# Sequence changes in a nanobody against a putative lumazine-binding protein

Target, a putative lumazine-binding protein from Bacteroidota: MEVSQEEKQGILRAIDLYVEGGRKASGKIAAEAFSPTATMSWNEEGKLKSVPIQVLIDGFDSWEPTEASYELTTLDVAEDVAIVRIESQFGPSKFADMFTLVKDGELWKIVSKVYHVKK

Starting nanobody, numbered sequentially rather than by an antibody scheme: QVKLEESGGGLVQAGRSLRLSCAASEHISDDYNLGWFRQAPGKERESVAVIYDSGDSISYADSVKGRFTISRDNAKKTLYLQMNSLKPEDTAVYYCAARSVRNIFSPSWGQGTQVTVSS

Computed backbone of the complex, before any changes:
């Protein structure tokens, strides 16, 4: 993990925005974390599901604020691309998340979220 | 996709009670978070009461605590909102919502039922 603190902070700002979006029930906040063309994908009962990130954004807007937190497990950077793995929780729902990011100008943006719903 | 249909709305005098019902198109199991939301004219939709985990955790808006009670009957596939000591400020369209714990990003919503509380 030979990532500068400046790069790590920039990457985690995107993760923080995603989590804060869920915490405040704000798709506007969450949308700042993602590329407009980002996707999220997961395994649902043995099948791959994929949807545009707008589904997550609308879902955050529609529900109520909740407690949310995450623990970083992996962060790796290659120039202007990155991967992040976290364990996250939104209310009673717990997730194993993996993100891919690209630096877009001065801001890191999430391009892909894949996740597994934990028991 | 769960389909939800509200009933029980109407015109009621302040201080009186009303009970809303929400019928689900399929079994609503412990795998769903269930809630009532409301939207008054010119305001954003807000949460009123939400049941998390099999009813072990319930969230109420501060403005309704002690007056409203959310409950569910899984055998009847029905969610209820008992509204006591109604106030004019409770006037709104009330919506039933269901959100799978495995997909917190895409809630299902009913069409809404109007509650009007007169002085």
């Amino acid at each position: 993990m030979e990532v500068s603190q400046e790069e790590k902070q920039g990457i985690l700002r995107a993760i923080d925005l995603y989590v804060e979006g869920g915490r405040k029930a704000s798709g506007k906040i969450a949308a700042e974390a993602f590329s407009p063309t980002a996707t999220m994908s997961w395994n649902e009962e043995g099948k791959l599901k994929s949807v545009p990130i707008q589904v997550l954004i609308d879902g955050f807007d529609s529900w109520e604020p909740t407690e949310a937190s995450y623990e970083l497990t992996t962060l790796d950077v290659a120039e202007d691309v990155a991967i992040v793995r976290i364990e996250s929780q939104f209310g009673p729902s717990k997730f194993a998340d993996m993100f891919t990011l690209v630096k877009d100008g001065e801001l890191w943006k999430i391009v892909s979220k894949v996740y597994h719903v934990k028991k | 996709q769960v389909k939800l249909e509200e009933s029980g709305g109407g015109l009621v005098q302040a201080g009186r009670s009303l009970r809303l019902s929400c019928a689900a198109s399929e079994h609503i199991s412990d795998d769903y978070n269930l809630g009532w939301f409301r939207q008054a004219p010119g305001k954003e939709r807000e949460s009123v009461a939400v049941i998390y985990d099999s009813g072990d955790s319930i969230s109420y808006a501060d403005s309704v605590k002690g007056r409203f009670t959310i409950s569910r009957d899984n055998a009847k596939k029905t969610l209820y909102l008992q509204m006591n000591s109604l106030k004019p400020e409770d006037t709104a369209v009330y919506y039933c919502a269901a959100r799978s714990v495995r997909n917190i990003f895409s809630p299902s919503w009913g069409q809404g039922t109007q509650v009007t509380v007169s002085s």

All structures and changes in binding were predicted computationally, and none was confirmed by measurement.

## Candidate 1: D53H

Binder D53, in CDR2, only grazed target P92 and was changed to histidine. Modeling suggested that, upon D53H, the binder lost much of its affinity for the target. No reliable bound arrangement emerged, and the faint original contact did not explain so large a loss. The starting design remained the parent, the sequence on which the next change was made.

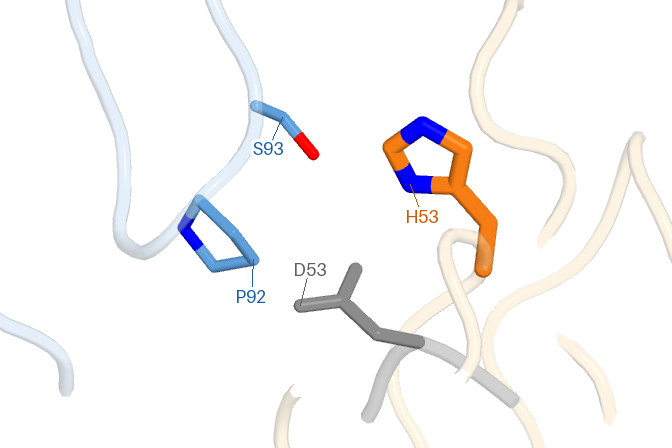
D53H near target P92 and S93, with the old side chain in gray, the new one in orange and target residues in blue. Throughout, dashed lines are the polar contacts of just the one model drawn; the description keeps to bonds found in a majority of the models.

## Candidate 2: R102K

Binder R102, in CDR3, made marginal contact with target E45, Y115 and V117. With R102K, the modeled binder appeared to bind more tightly than the parent. Lysine still brushed target Y115 and V117 but no longer reached E45. Its slimmer cationic group may have fitted better, although such light contacts offered little explanation. R102K was carried forward.

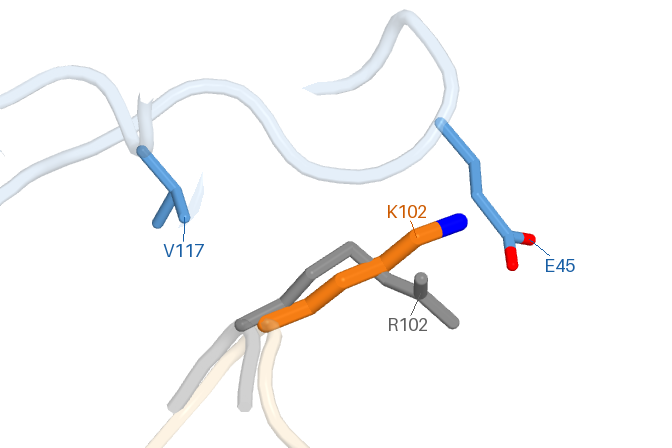
R102K with target E45 and V117.

## Candidate 3: D53H

D53H was applied to the parent carrying K102, in which binder D53 had no persistent target contact. The computed verdict was a large loss of affinity. Again the complex could not be modeled with confidence. The aspartate may have mattered indirectly in this background, through loop shape or overall charge, and it was retained.

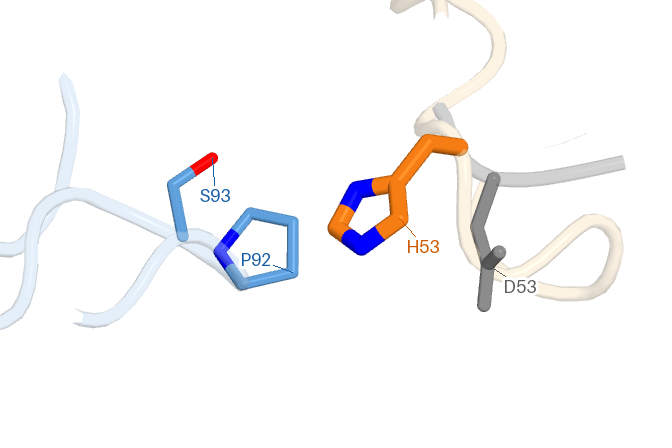
D53H with target P92 and S93.

## Candidate 4: N33D

Binder N33, in CDR1, lightly touched target W63. The binder with N33D was expected to bind more avidly than the parent. Aspartate kept that contact and also grazed target S93. Since the two side chains are similar in size, the added negative charge may have contributed, but no salt bridge to the target appeared. N33D was kept.

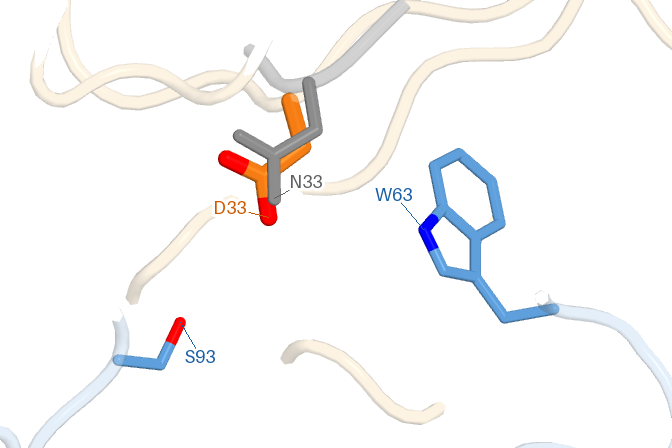
N33D with target W63 and S93.

## Candidate 5: R99Y

Binder R99, in CDR3, lay against target W63 and was replaced by tyrosine. The predicted effect on binding was strongly negative. No dependable pose was obtained, so new contacts could not be assigned. Arginine can lay its flexible chain and flat cationic group against an indole ring, an arrangement that tyrosine may not have reproduced. The change was discarded.

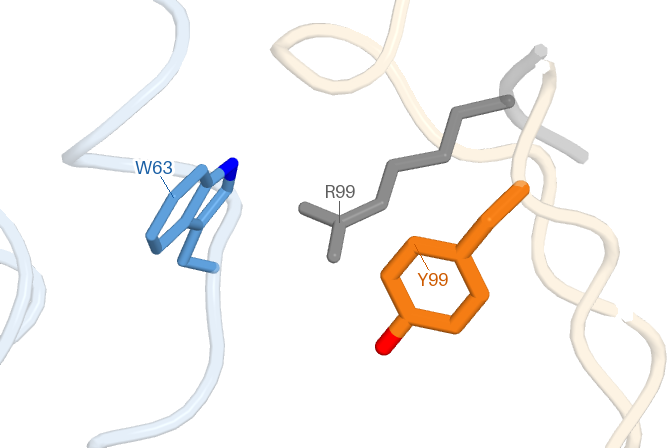
R99Y with target W63.

## Candidate 6: G35L

Binder G35, in CDR1, made only glancing contact with target W63. Modeling suggested that G35L lowered affinity relative to the parent.

Leucine skimmed target S62 and E64. Binder F37 gained packing with target S62, binder K102 met target E45, and binder R99 formed a salt bridge with target E64. However, target W63 lost its packing with binder V50 and its hydrogen bond with binder Y52, and target E64 lost its hydrogen bond with binder S47. The added bulk probably disturbed the seating of the tryptophan, outweighing the new interactions. Glycine was retained.

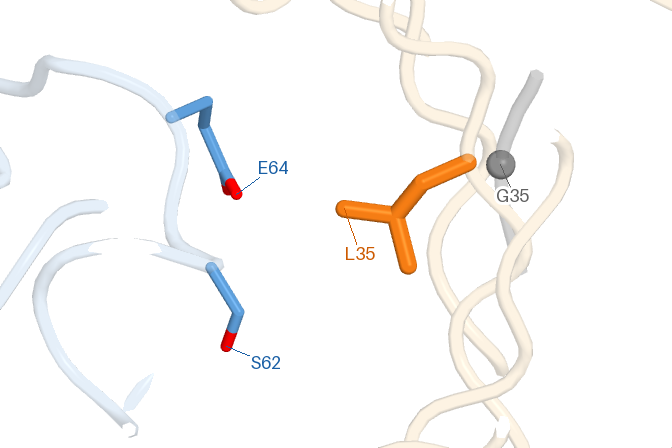
G35L with target S62 and E64.

## Candidate 7: F105L and P107E

In the binder's CDR3, F105 rested against target M40, V55, L56, F60 and Y115, and P107 against target W63. With F105L and P107E, the modeled binder appeared to bind about as tightly as the parent.

The pose shifted, with leucine contacting target F60, F95 and Y115 and glutamate hydrogen-bonding to target W63. Binder D33 and Y52 gained packing with target W63, as did binder F37 with target S62, while binder S47 and V50 lost their contacts with target E64. Gains and losses may have canceled, but the individual changes could not be judged. Neither was kept.

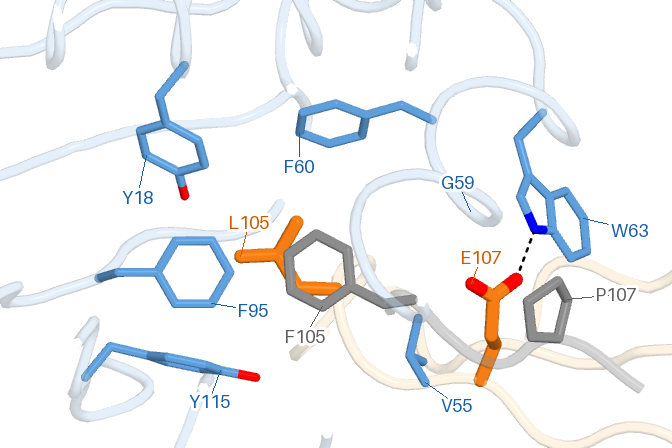
F105L and P107E with target Y18, V55, G59, F60, W63, F95 and Y115.

## Candidate 8: S100R and F105Y

S100R and F105Y were introduced together in CDR3. Binder S100 had no lasting target contact, whereas F105 occupied the hydrophobic patch of target M40, V55, L56, F60 and Y115. The computed verdict was a gain in affinity over the parent.

Arginine formed salt bridges with target E44 and E45, and tyrosine preserved the packing of the phenylalanine. Pairing with these acidic residues while keeping an aromatic ring in the patch plausibly explained the gain, although neither change was tested alone. Both were carried forward.

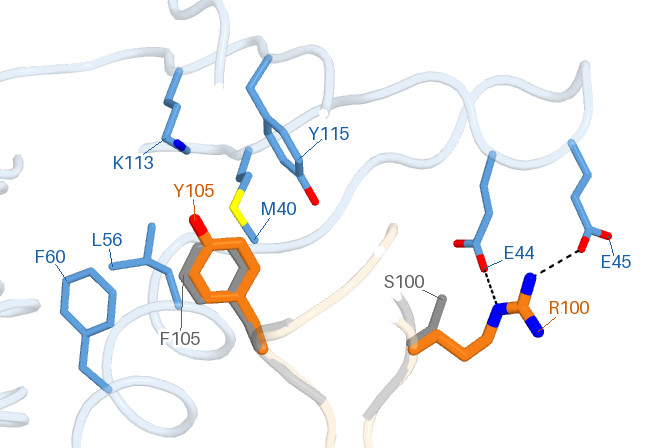
S100R and F105Y with target M40, E44, E45, L56, F60, K113 and Y115.

## Candidate 9: V101I

Binder V101, in CDR3, just reached target V117. The binder with V101I was expected to bind about as avidly as the parent. Isoleucine made the same faint contact, and the backbone of binder K102 gained a hydrogen bond to target Y115. The extra carbon probably buried little additional surface. The parent was unchanged.

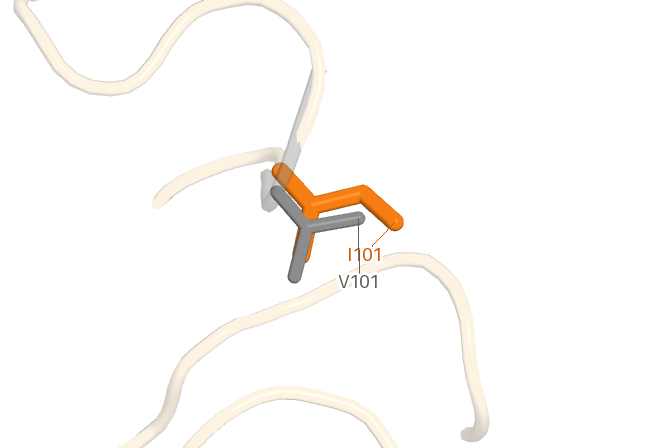
V101I, with no target residue close enough to be drawn.

## Candidate 10: D53H

D53H was introduced into the parent now carrying D33, R100, K102 and Y105, where binder D53 made no sustained target contact. The predicted effect on binding was neutral. Histidine settled against target P92, while binder Y52 lost its packing with target E64. The contrast with candidate 3 suggested that the intervening changes had made the interface more tolerant of histidine here. The change was not adopted.

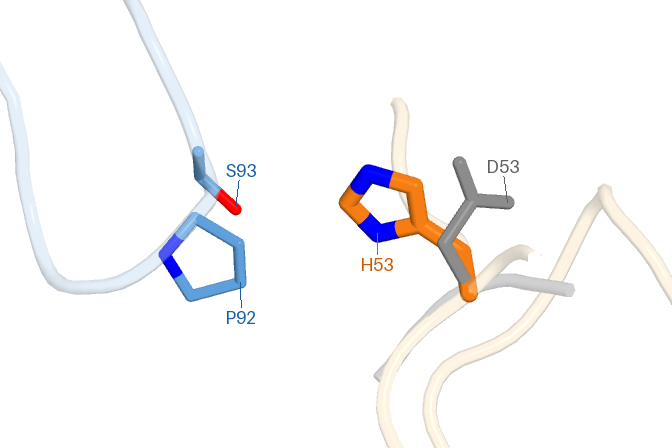
D53H with target P92 and S93.

## Candidate 11: S106T

Binder S106, in CDR3, brushed target V55. Modeling suggested that, upon S106T, the binder retained its affinity. Threonine touched the same residue just as lightly, and binder P107 gained packing with target S62. The added methyl group apparently found little to engage, and serine was kept.

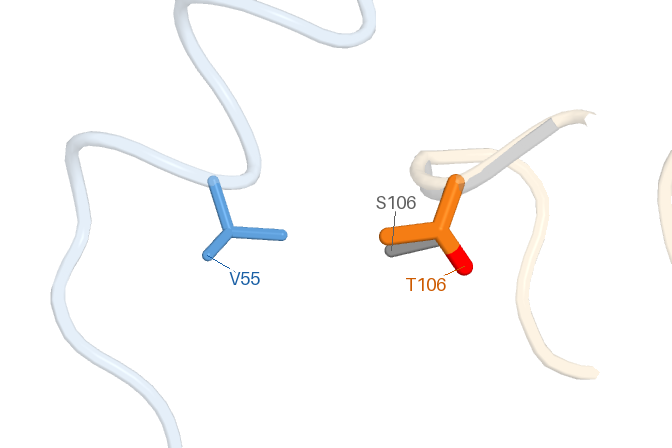
S106T with target V55.

## Candidate 12: S57T

Binder S57, in CDR2, had no consistent partner on the target. With S57T, the modeled binder appeared to bind about as tightly as the parent. Threonine grazed target P92, and the hydrogen bond between binder S47 and target E64 disappeared. These differences were presumably minor or offsetting. The change was not carried forward.

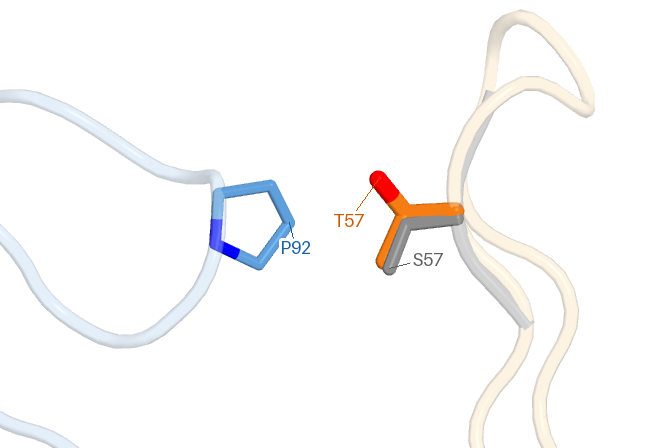
S57T with target P92.

## Candidate 13: D53H and S54D

D53H was combined with S54D at adjacent CDR2 positions, neither of which steadily engaged the target in the parent. The computed verdict was a gain in affinity.

Both new side chains lay against target P92, a loop residue. The backbone of binder K102 gained a hydrogen bond to target Y115, while target E64 lost its hydrogen bond with binder S47 and its packing with binder Y52. Because D53H alone had been neutral in this parent, the gain appeared to require S54D, either by itself or in combination. The new aspartate may have extended the contact while restoring the loop's negative charge. Both changes were kept.

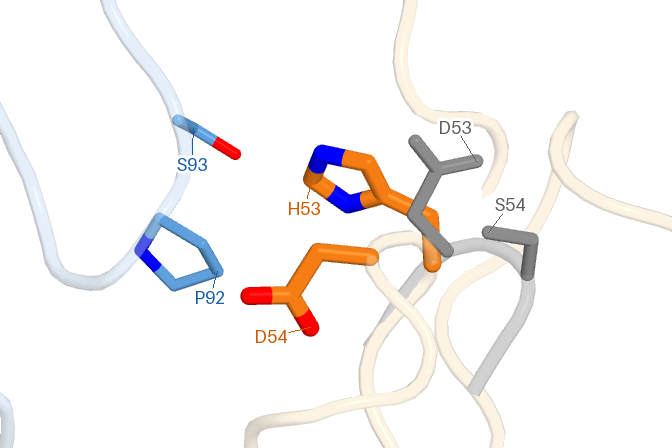
D53H and S54D with target P92 and S93.

## Candidate 14: S106T

S106T was applied to the parent carrying H53 and D54, in which binder S106 still skimmed target V55. This candidate was expected to bind about as avidly as the parent. As before, the contact stayed marginal and binder P107 gained packing with target S62, consistent with a peripheral role for position 106. Serine was retained.

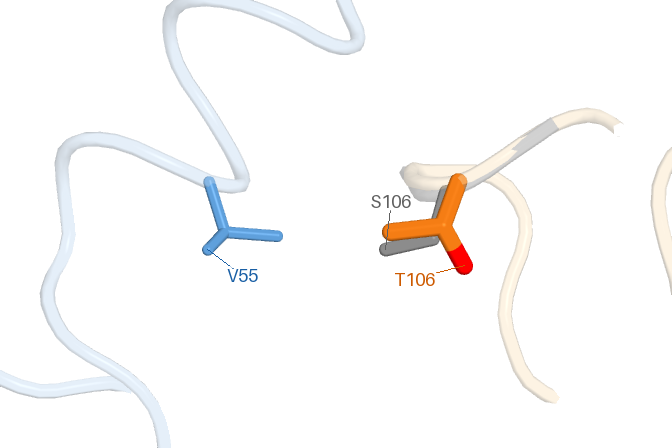
S106T with target V55.

## Candidate 15: I104P

Binder I104, in CDR3, rested against target F95 and was replaced by proline. The predicted effect on binding was positive. Proline only grazed target F95 and Y115, while binder P107 gained packing with target S62. That added contact had also accompanied the neutral S106T, so the contacts alone did not explain the gain. Proline may instead have restrained CDR3 in a favorable shape. I104P was carried forward.

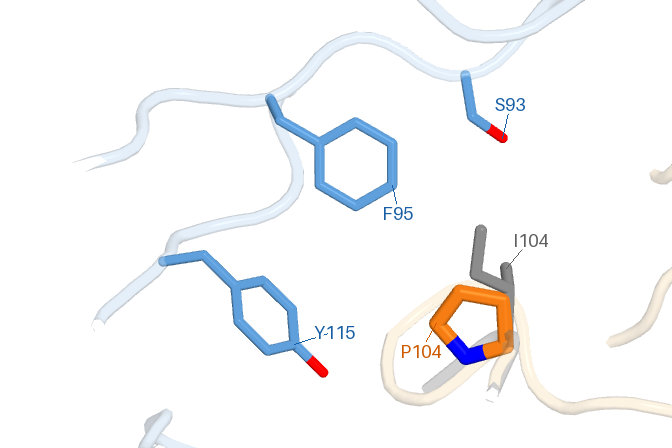
I104P with target S93, F95 and Y115.

## Candidate 16: P104Y and Y105M

In the parent's CDR3, P104 lightly touched target F95 and Y115, while Y105 covered target M40, V55, L56, F60 and Y115 and hydrogen-bonded to target K113. Modeling suggested that, upon P104Y and Y105M, the binder lost much of its affinity.

The new tyrosine hydrogen-bonded to target Y18 and contacted target L56, F60 and F95, whereas methionine reached only target V51 and V55. Binder D33 and S57 gained packing with target W63 and P92, respectively. These contacts probably could not compensate for losing the ring at 105, the proline's restraint, or both. Both changes were discarded.

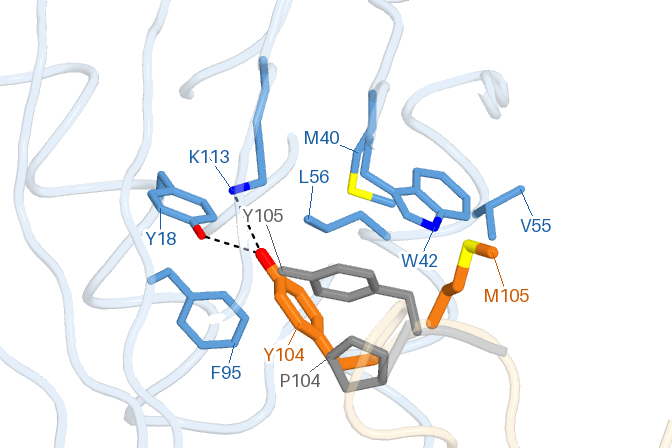
P104Y and Y105M with target Y18, M40, W42, V55, L56, F95 and K113.

## Candidate 17: R99T

Binder R99, in CDR3, still lay against target W63. With R99T, the modeled binder appeared to bind far less tightly than the parent, and it could not be placed reliably on the target. Since both a large aromatic and a small polar replacement fared poorly, the position probably depended on arginine's reach, charge or both. Arginine was retained.

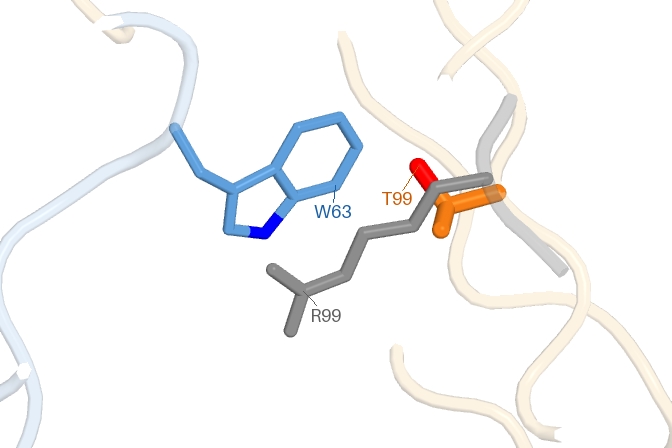
R99T, laid onto the parent's pose, with target W63.

## Final design and preferences of the target

Candidate 15 was the best design overall, carrying N33D, D53H, S54D, S100R, R102K, I104P and F105Y. It was predicted to bind far better than the starting nanobody, with a confidently modeled interface.

Final sequence: QVKLEESGGGLVQAGRSLRLSCAASEHISDDYDLGWFRQAPGKERESVAVIYHDGDSISYADSVKGRFTISRDNAKKTLYLQMNSLKPEDTAVYYCAARRVKNPYSPSWGQGTQVTVSS

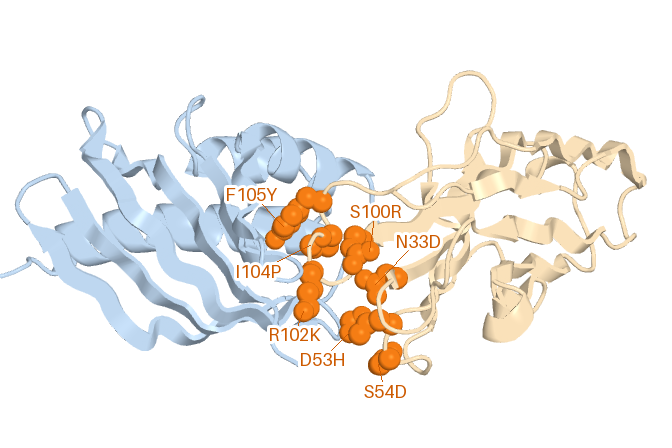
The final complex, with the target in pale blue, the binder in pale orange and side chains differing from the start as orange spheres.

The predictions favored a binder that enclosed target W63, using F37, V50, A97, R99 and P107 for packing and Y52 for a hydrogen bond. The neighboring target E64 was met by hydroxyl-bearing binder residues, Y52 and S59. They also favored an aromatic residue at binder position 105, where tyrosine covered target M40, V55, L56, F60 and Y115 and hydrogen-bonded to target K113.

Around these anchors, the favored binder placed cationic R100 against target E44, N103 against target W42, the H53 and D54 pair against target P92, and the K102 backbone against target Y115. Aspartate at 33, lysine at 102 and proline at 104 were each preferred despite sparse side-chain contacts.

The predictions disfavored replacing binder R99 with tyrosine or threonine, filling position 35 with leucine, exchanging P104 and Y105 for tyrosine and methionine, and introducing H53 alone into the early designs. Slightly larger side chains at binder positions 57, 101 and 106 brought no predicted benefit.